Target, a thioredoxin domain-containing protein from Batrachochytrium dendrobatidis: MVTPGTTIEAGDDLDAILRQAHHIPVIVDFYADWCGPCRILGPVLEKLVSANGKCILVKVNIDEAQEVSSRYQIASLPTVAAFRDGVLVDSFLGSRDPTFIKEFIEKISK

Starting nanobody: QVQLVESGGGLVQAEGSLRLSCLVSGDISNVLAMGWYRQAPGKQREFVARIAIDDIIKYADSVRGRFTISKDNSKKTLYLQMGSLQPEDTAVYYCRLLRRRIYWGQGTQVTVSS

Predicted starting complex, target first:
């Protein structure tokens, strides 16, 4: 059971979370520890998802989730993808300012 | 809060079989997935098999058809039946459990001699 507004570190278990997120939007942050911009984006994204309270954040470290990162062909970091009922509905690349991220989250949560 | 203890590793000849066990203790409410990973010397830890809370099973291509994951909820135990073992299966095998975060066991060594 997944709880809106929370963050899950999933690794290669992303598909299991997507199946369990019954009507709850899932925002996925694909990152790596060596990625400077990822270190900035992650905390901002977690804070804004928590404040929004209507979707979940799933973090996927590509170095610890080789099957998932290959499946989604992650070519640049950070990559943020949004899913609704298992279907990719939006995404963005790179670190963005908090206003952009807040609007992205609000759009996905509608 | 959650503890995972692997057992069943050891030395086996090529083409042999082993069964790994992972005993789960602590709070197991809201477990989303349980699985096995392995790490050979000098390599990154890699996915082996997973069973999700909805009982959907996934295998790495390298073990499909040779390994079988299963669980016994009454014993709080996850299993990995490994057949047709080859030297390249030599690794430390880790039990893994996902709730809100990932929990790892200490690992059990599997060594396959040629």
């Amino acid at each position: 059971m997944v709880t809106p507004g929370t963050t899950i570190e999933a690794g290669d278990d992303l598909d299991a979370i997507l199946r369990q997120a019954h009507h709850i939007p899932v925002i996925v942050d694909f990152y790596a520890d060596w990625c400077g911009p990822c270190r900035i984006l992650g905390p901002v994204l977690e804070k804004l998802v928590s404040a929004n309270g209507k979707c979940i954040l799933v973090k996927v470290n590509i170095d610890e989730a080789q099957e998932v990162s290959s499946r989604y062909q992650i070519a640049s970091l950070p990559t943020v993808a949004a899913f609704r009922d298992g279907v990719l509905v939006d995404s963005f690349l790179g670190s963005r300012d908090p206003t952009f991220i807040k609007e992205f989250i609000e759009k996905i949560s509608k | 809060q959650v503890q995972l203890v692997e057992s069943g590793g050891g030395l086996v000849q090529a083409e042999g079989s082993l069964r790994l066990s992972c005993l789960v203790s602590g709070d197991i409410s809201n477990v989303l997935a349980m699985g096995w990973y392995r790490q050979a010397p000098g390599k990154q830890r890699e996915f082996v098999a997973r069973i999700a809370i909805d009982d959907i099973i996934k295998y790495a291509d390298s073990v499909r058809g040779r390994f079988t994951i299963s669980k016994d909820n009454s014993k709080k135990t996850l299993y990995l039946q490994m057949g047709s073992l080859q030297p390249e299966d030599t690794a430390v095998y880790y039990c893994r459990l996902l709730r809100r975060r990932i929990y790892w066991g200490q690992g059990t060594q599997v060594t396959v001699s040629s």

The site lay near the target's N-terminus: a strand from Thr7 to Ala10, a loop carrying Asp12 and Asp13, and a helix presenting Ala16, Ile17, Arg19 and Gln20. Numbering is sequential along each chain rather than by an antibody scheme. All structures and outcomes here were computed, and none was measured experimentally.

Trial 1 was Ile53→Val + Leu98→Asn. In the binder, Ile53 of CDR2 rested against target Gln20, and Leu98 of CDR3 against target Ile8, Ala10, Asp13 and Ile17. The pair raised predicted affinity and became the parent. Val53 kept its contact, while Asn98 hydrogen-bonded to target Asp13 and the backbone of Glu9 and Ala10. Binder Leu32 also gained packing. An amide plausibly suited these polar groups better than leucine, though neither substitution was tried alone.

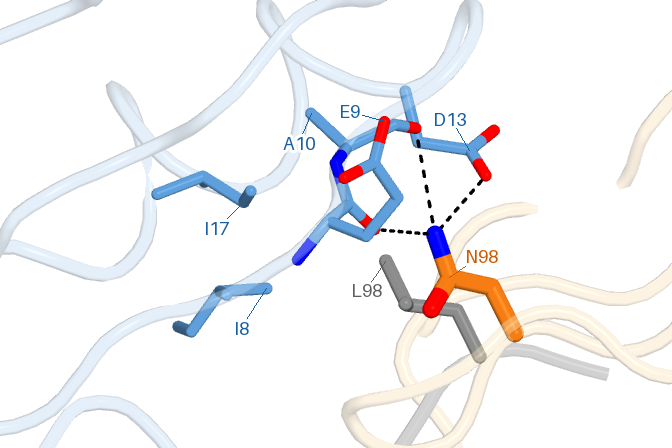
Leu98→Asn, with the old side chain gray, the new one orange, and target Ile8, Glu9, Ala10, Asp13 and Ile17 blue. Only one of the repeated predictions is pictured each time, with dashes for its possible hydrogen bonds; only those that persist from model to model count as bonds in the text.

Trial 2, Arg50→Lys + Asp54→Glu, changed CDR2 residues that formed salt bridges, Arg50 with target Asp13 and Asp15, and Asp54 with target Arg19. Against the parent, it lost heavily on predicted affinity. No reliable binding pose emerged. Both charges were conserved, so side-chain length or shape probably mattered at one or both positions.

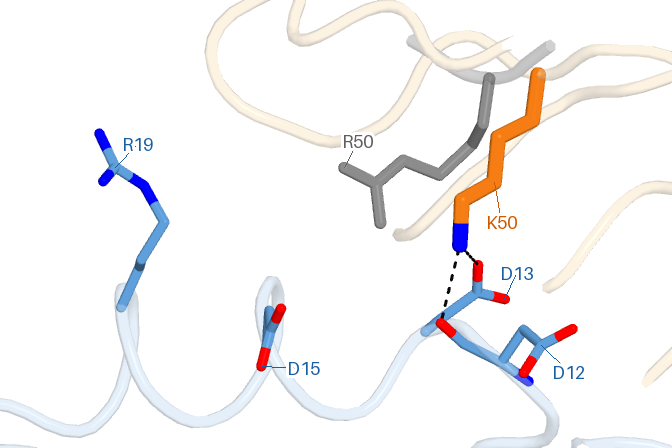
Arg50→Lys with target Asp12, Asp13, Asp15 and Arg19.

Trial 3, Arg101→Lys, altered a CDR3 residue with no persistent target contact. Binding was predicted to be essentially untouched, and the parent stayed. Lys101 only grazed target Glu9, apparently too little to matter.

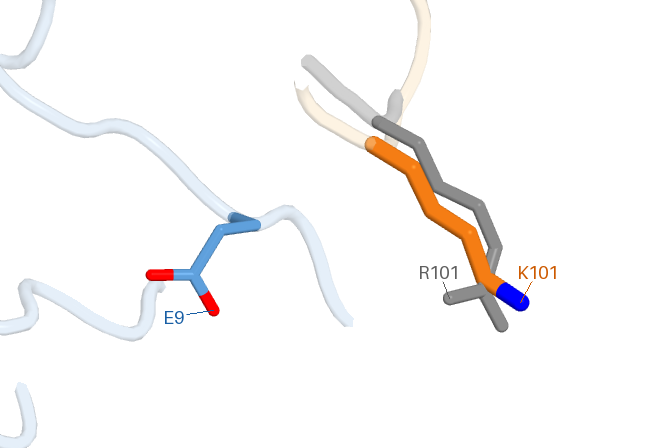
Arg101→Lys with target Glu9.

Trial 4, Asp54→Ile + Ile102→Leu, replaced the partner of target Arg19 and a CDR3 residue lying against target Glu9. It sharply lowered predicted affinity, and the binder could not be placed with confidence. Isoleucine cannot form a salt bridge, which makes position 54 the likelier cause without clearing Leu102.

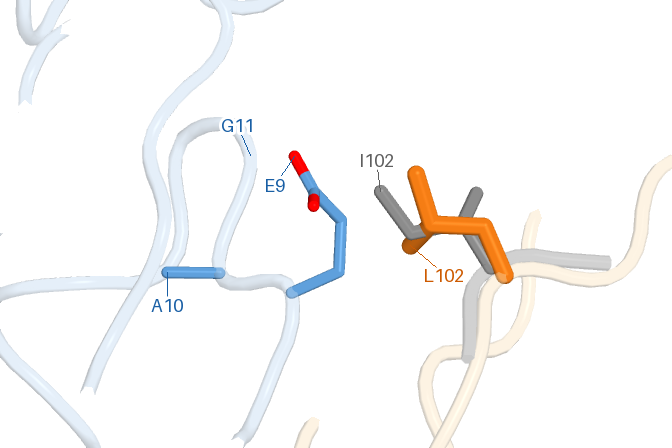
Ile102→Leu, overlaid on the parent's pose, with target Glu9, Ala10 and Gly11.

Trial 5, Arg50→Gln + Asp54→Ser, returned to the residues bridging to target Asp13, Asp15 and Arg19. The variant fell far behind the parent in modelled affinity and had no dependable pose. Neutral polar groups apparently could not stand in for both charges.

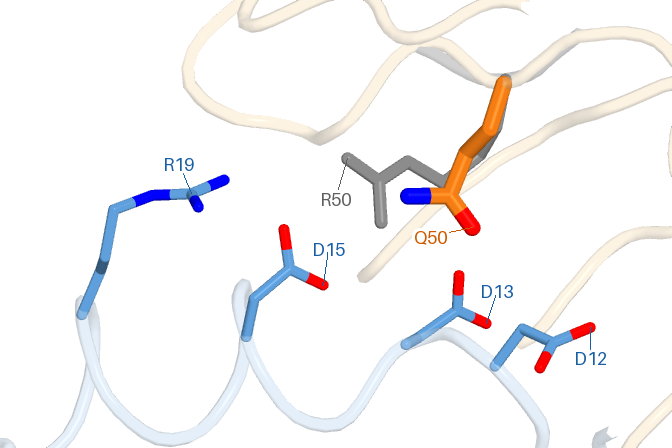
Arg50→Gln, overlaid on the parent's pose, with target Asp12, Asp13, Asp15 and Arg19.

Trial 6 was Ala52→Leu + Asp54→Leu. Binder Ala52 brushed target Ala16 and Arg19, beside the salt bridge from Asp54. Binding was predicted to be badly compromised, and the pose was uncertain. Crowding at position 52, loss of the acid, or both could have been responsible.

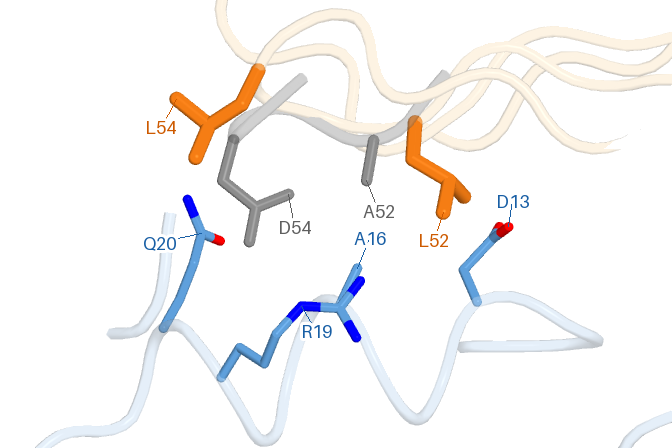
Ala52→Leu + Asp54→Leu with target Asp13, Ala16, Arg19 and Gln20.

Trial 7, Leu32→Glu + Ala33→Gly, moved to CDR1, where Leu32 lay against target Met1, Ala16 and Ile17, and Ala33 against target Asp13. The pair greatly reduced computed affinity, leaving no trustworthy pose. A carboxylate on that nonpolar patch would probably be costly, and glycine may have loosened the loop.

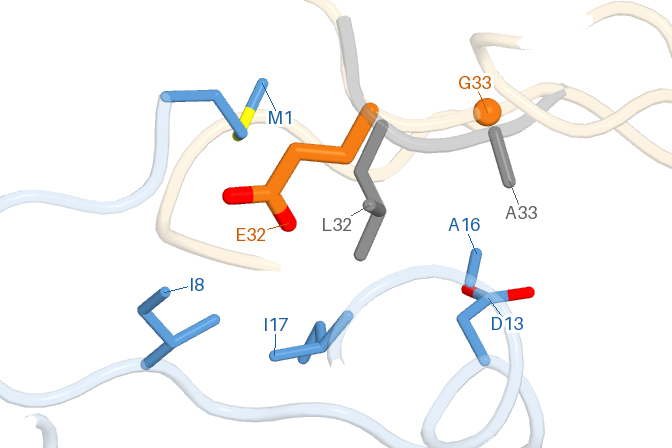
Leu32→Glu + Ala33→Gly, overlaid on the parent's pose, with target Met1, Ile8, Asp13, Ala16 and Ile17.

Trial 8, Ile102→Phe, enlarged the side chain resting on target Glu9. It roughly tied with the parent on predicted affinity and was not kept. The ring also reached target Ala10 and Gly11, and binder Lys58 gained a hydrogen bond to the target's Asp12 backbone, while binder Leu32 left target Ala16. These changes may have offset one another.

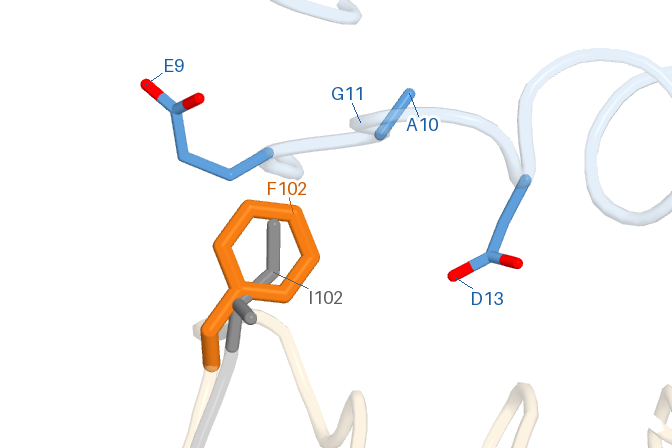
Ile102→Phe with target Glu9, Ala10, Gly11 and Asp13.

Trial 9, Val53→Gly, removed the side chain touching target Gln20. Predicted binding was greatly improved, and this became the parent. Gly53 itself made little contact, but binder Asp54 now lay against Gln20, and binder Leu32 hydrogen-bonded to it through its own backbone. Leu32 also traded target Met1 and Ala16 for Ile8, and framework Gln44 lost its hydrogen bond to target Gln66. Removing bulk probably let the loops settle around the helix.

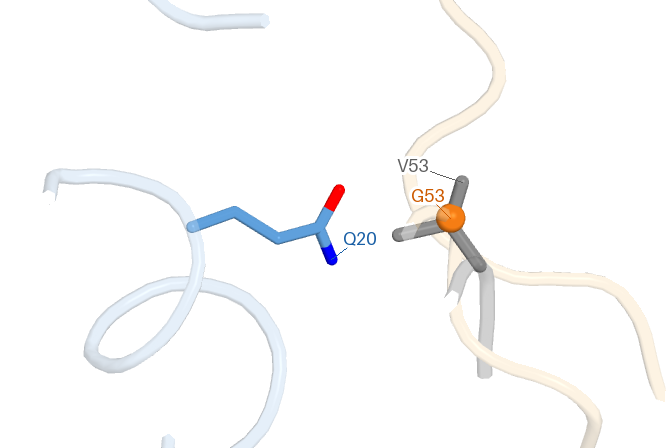
Val53→Gly with target Gln20.

Trial 10 was Arg100→Ser + Ile102→Thr. Both CDR3 residues met target Glu9, Arg100 through a hydrogen bond between backbones and Ile102 through packing. The substitutions lowered predicted affinity steeply. Ser100 lost that bond and only skimmed target Thr7 and Ile8, while Thr102 hydrogen-bonded to the Glu9 backbone. Larger side chains may have helped hold CDR3 along the strand.

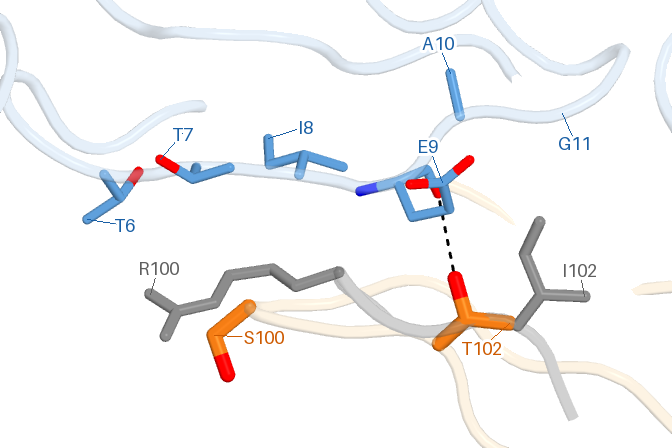
Arg100→Ser + Ile102→Thr with target Thr6 through Gly11.

Trial 11 was Ala33→Asn + Arg50→Asn. Binder Ala33 touched target Asp13, while Arg50 formed a salt bridge with it and a hydrogen bond to the target's Asp12 backbone. The variant lost to the parent on predicted affinity. Asn33 hydrogen-bonded to Asp13, but Asn50 made no lasting contact, and binder Leu32 left target Ile17. Losing the arginine's hold on the acidic loop probably outweighed the gains.

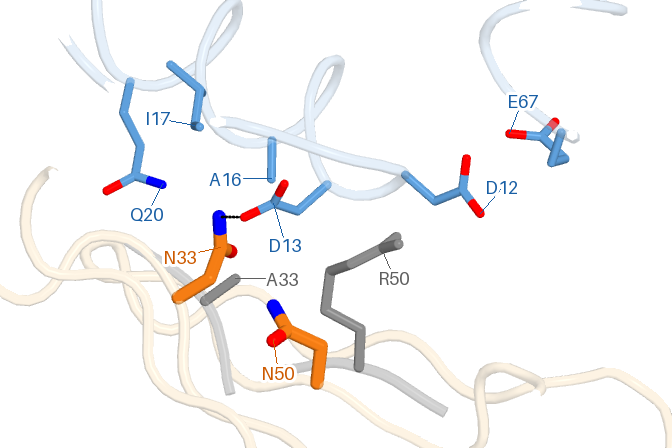
Ala33→Asn + Arg50→Asn with target Asp12, Asp13, Ala16, Ile17, Gln20 and Glu67.

Trial 12 was Leu32→Val + Ala33→Pro. Binder Leu32 contacted target Ile8, Ile17 and Gln20, and Ala33 sat against target Asp13. Predicted binding was severely compromised, with no convincing pose. Valine may have been too short, or proline may have distorted CDR1.

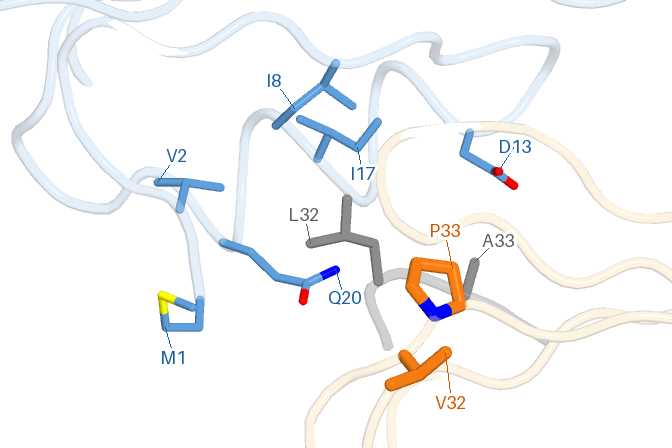
Leu32→Val + Ala33→Pro, overlaid on the parent's pose, with target Met1, Val2, Ile8, Asp13, Ile17 and Gln20.

Trial 13, Leu32→Tyr + Asp54→Glu, changed that same leucine and the acid contacting target Arg19 and Gln20. It cut modelled affinity sharply. Tyr32 retained the leucine's contacts and added target Val2, whereas Glu54 had no stable partner. The lost salt bridge was the likelier explanation, although the tyrosine's bulk could have contributed.

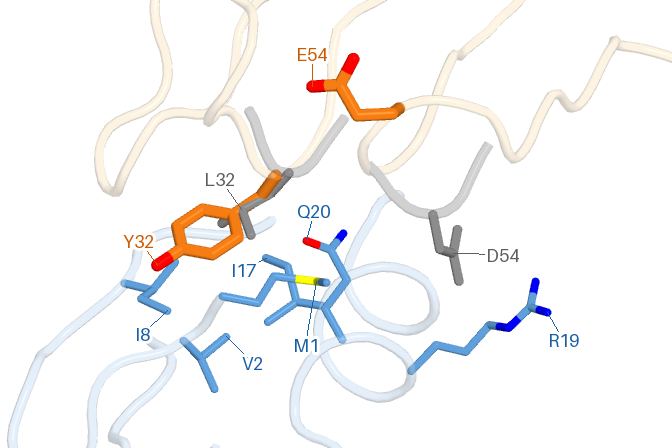
Leu32→Tyr + Asp54→Glu with target Met1, Val2, Ile8, Ile17, Arg19 and Gln20.

Trial 14 was Ile56→Thr + Arg96→Asp. Binder Ile56 leaned on target Arg19, while Arg96 paired with target Asp13 and hydrogen-bonded to the Ala10 backbone. The variant trailed the parent badly in predicted affinity and could not be positioned reliably. An acid facing Asp13 would probably be repelled, and threonine offered Arg19 less nonpolar surface.

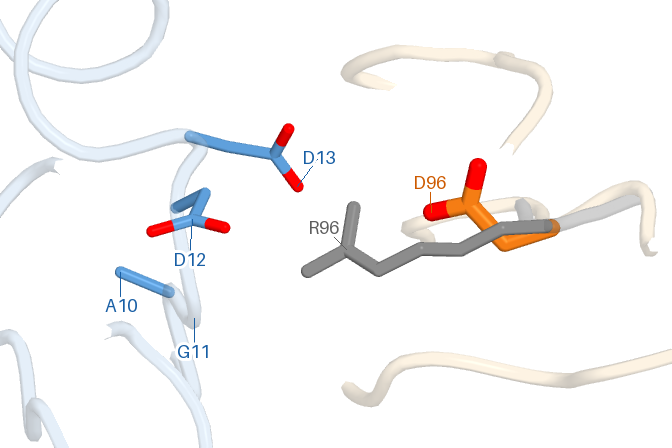
Arg96→Asp, overlaid on the parent's pose, with target Ala10, Gly11, Asp12 and Asp13.

Trial 15 was Ala33→Thr + Arg101→Lys. Binder Ala33 touched target Asp13, and Arg101 had no consistent partner. Binding was predicted to improve, and both substitutions were carried forward. Thr33 kept the packing and added a hydrogen bond to Asp13, Lys101 lay against target Glu9, and binder Arg50 moved its salt bridge from Asp13 to Asp12. The new hydroxyl was a plausible cause, since Lys101 alone had been neutral, but that comparison involved an earlier parent.

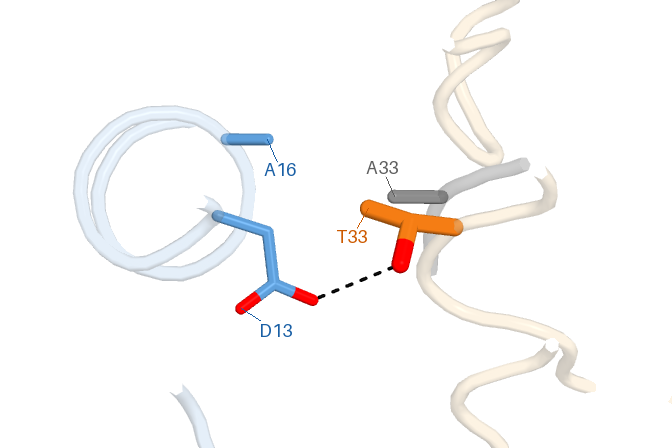
Ala33→Thr with target Asp13 and Ala16.

Trial 16 was Gly53→Met + Asn98→Ile. The binder's Gly53 backbone hydrogen-bonded to target Gln20, and Asn98 to target Asp13 and the Glu9 backbone. The pair lowered predicted affinity and was not kept. Those bonds disappeared, leaving Met53 scarcely touching Gln20 and Ile98 against target Ala10 and Asp13. Nonpolar bulk seemed a poor exchange for hydrogen bonds, consistent with trials 1 and 9.

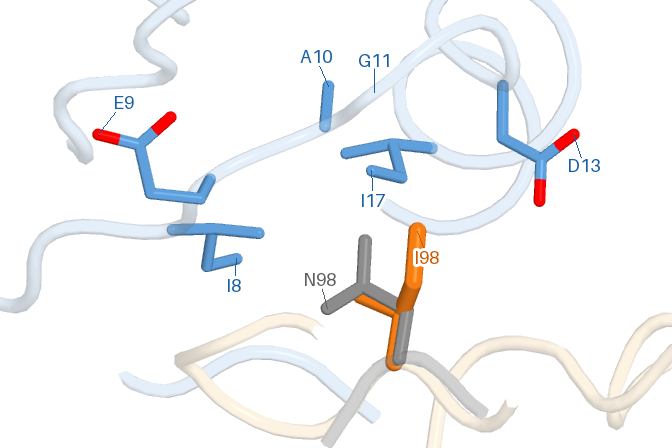
Asn98→Ile with target Ile8 through Gly11, Asp13 and Ile17.

The best design came from trial 15 and carried Ala33→Thr + Ile53→Gly + Leu98→Asn + Arg101→Lys. Its interface was modelled with confidence, and its predicted binding was far better than that of the starting nanobody.

Final sequence: QVQLVESGGGLVQAEGSLRLSCLVSGDISNVLTMGWYRQAPGKQREFVARIAGDDIIKYADSVRGRFTISKDNSKKTLYLQMGSLQPEDTAVYYCRLNRRKIYWGQGTQVTVSS

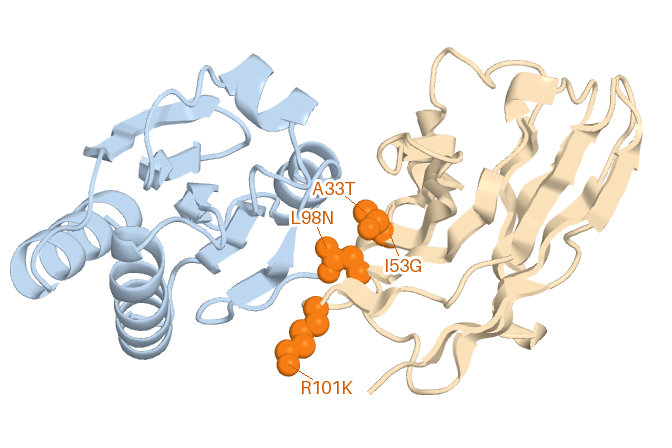
The final complex, with the target pale blue, the binder pale orange and the side chains that differ from the start as orange spheres.

The predictions favored a binder that surrounded target Asp12 and Asp13 with positive charges and hydrogen-bond donors: Arg50, Arg96, Thr33, Asn98 and framework Tyr37. At the helix, they favored glycine at binder position 53, leaving room for target Gln20, and aspartate at 54, paired with target Arg19. Binder Leu32 supplied nonpolar contact with target Ile8 and Ile17. CDR3 followed the strand around target Glu9, with Arg100 and a sizeable hydrophobic residue at 102, either isoleucine or phenylalanine.

They argued against bulk at 53, a nonpolar residue at 98, acids at 32 or 96, small polar residues at both 100 and 102, and replacing Arg50 or Asp54, even conservatively. Most of those warnings came from paired substitutions, so the share of each position remained an inference.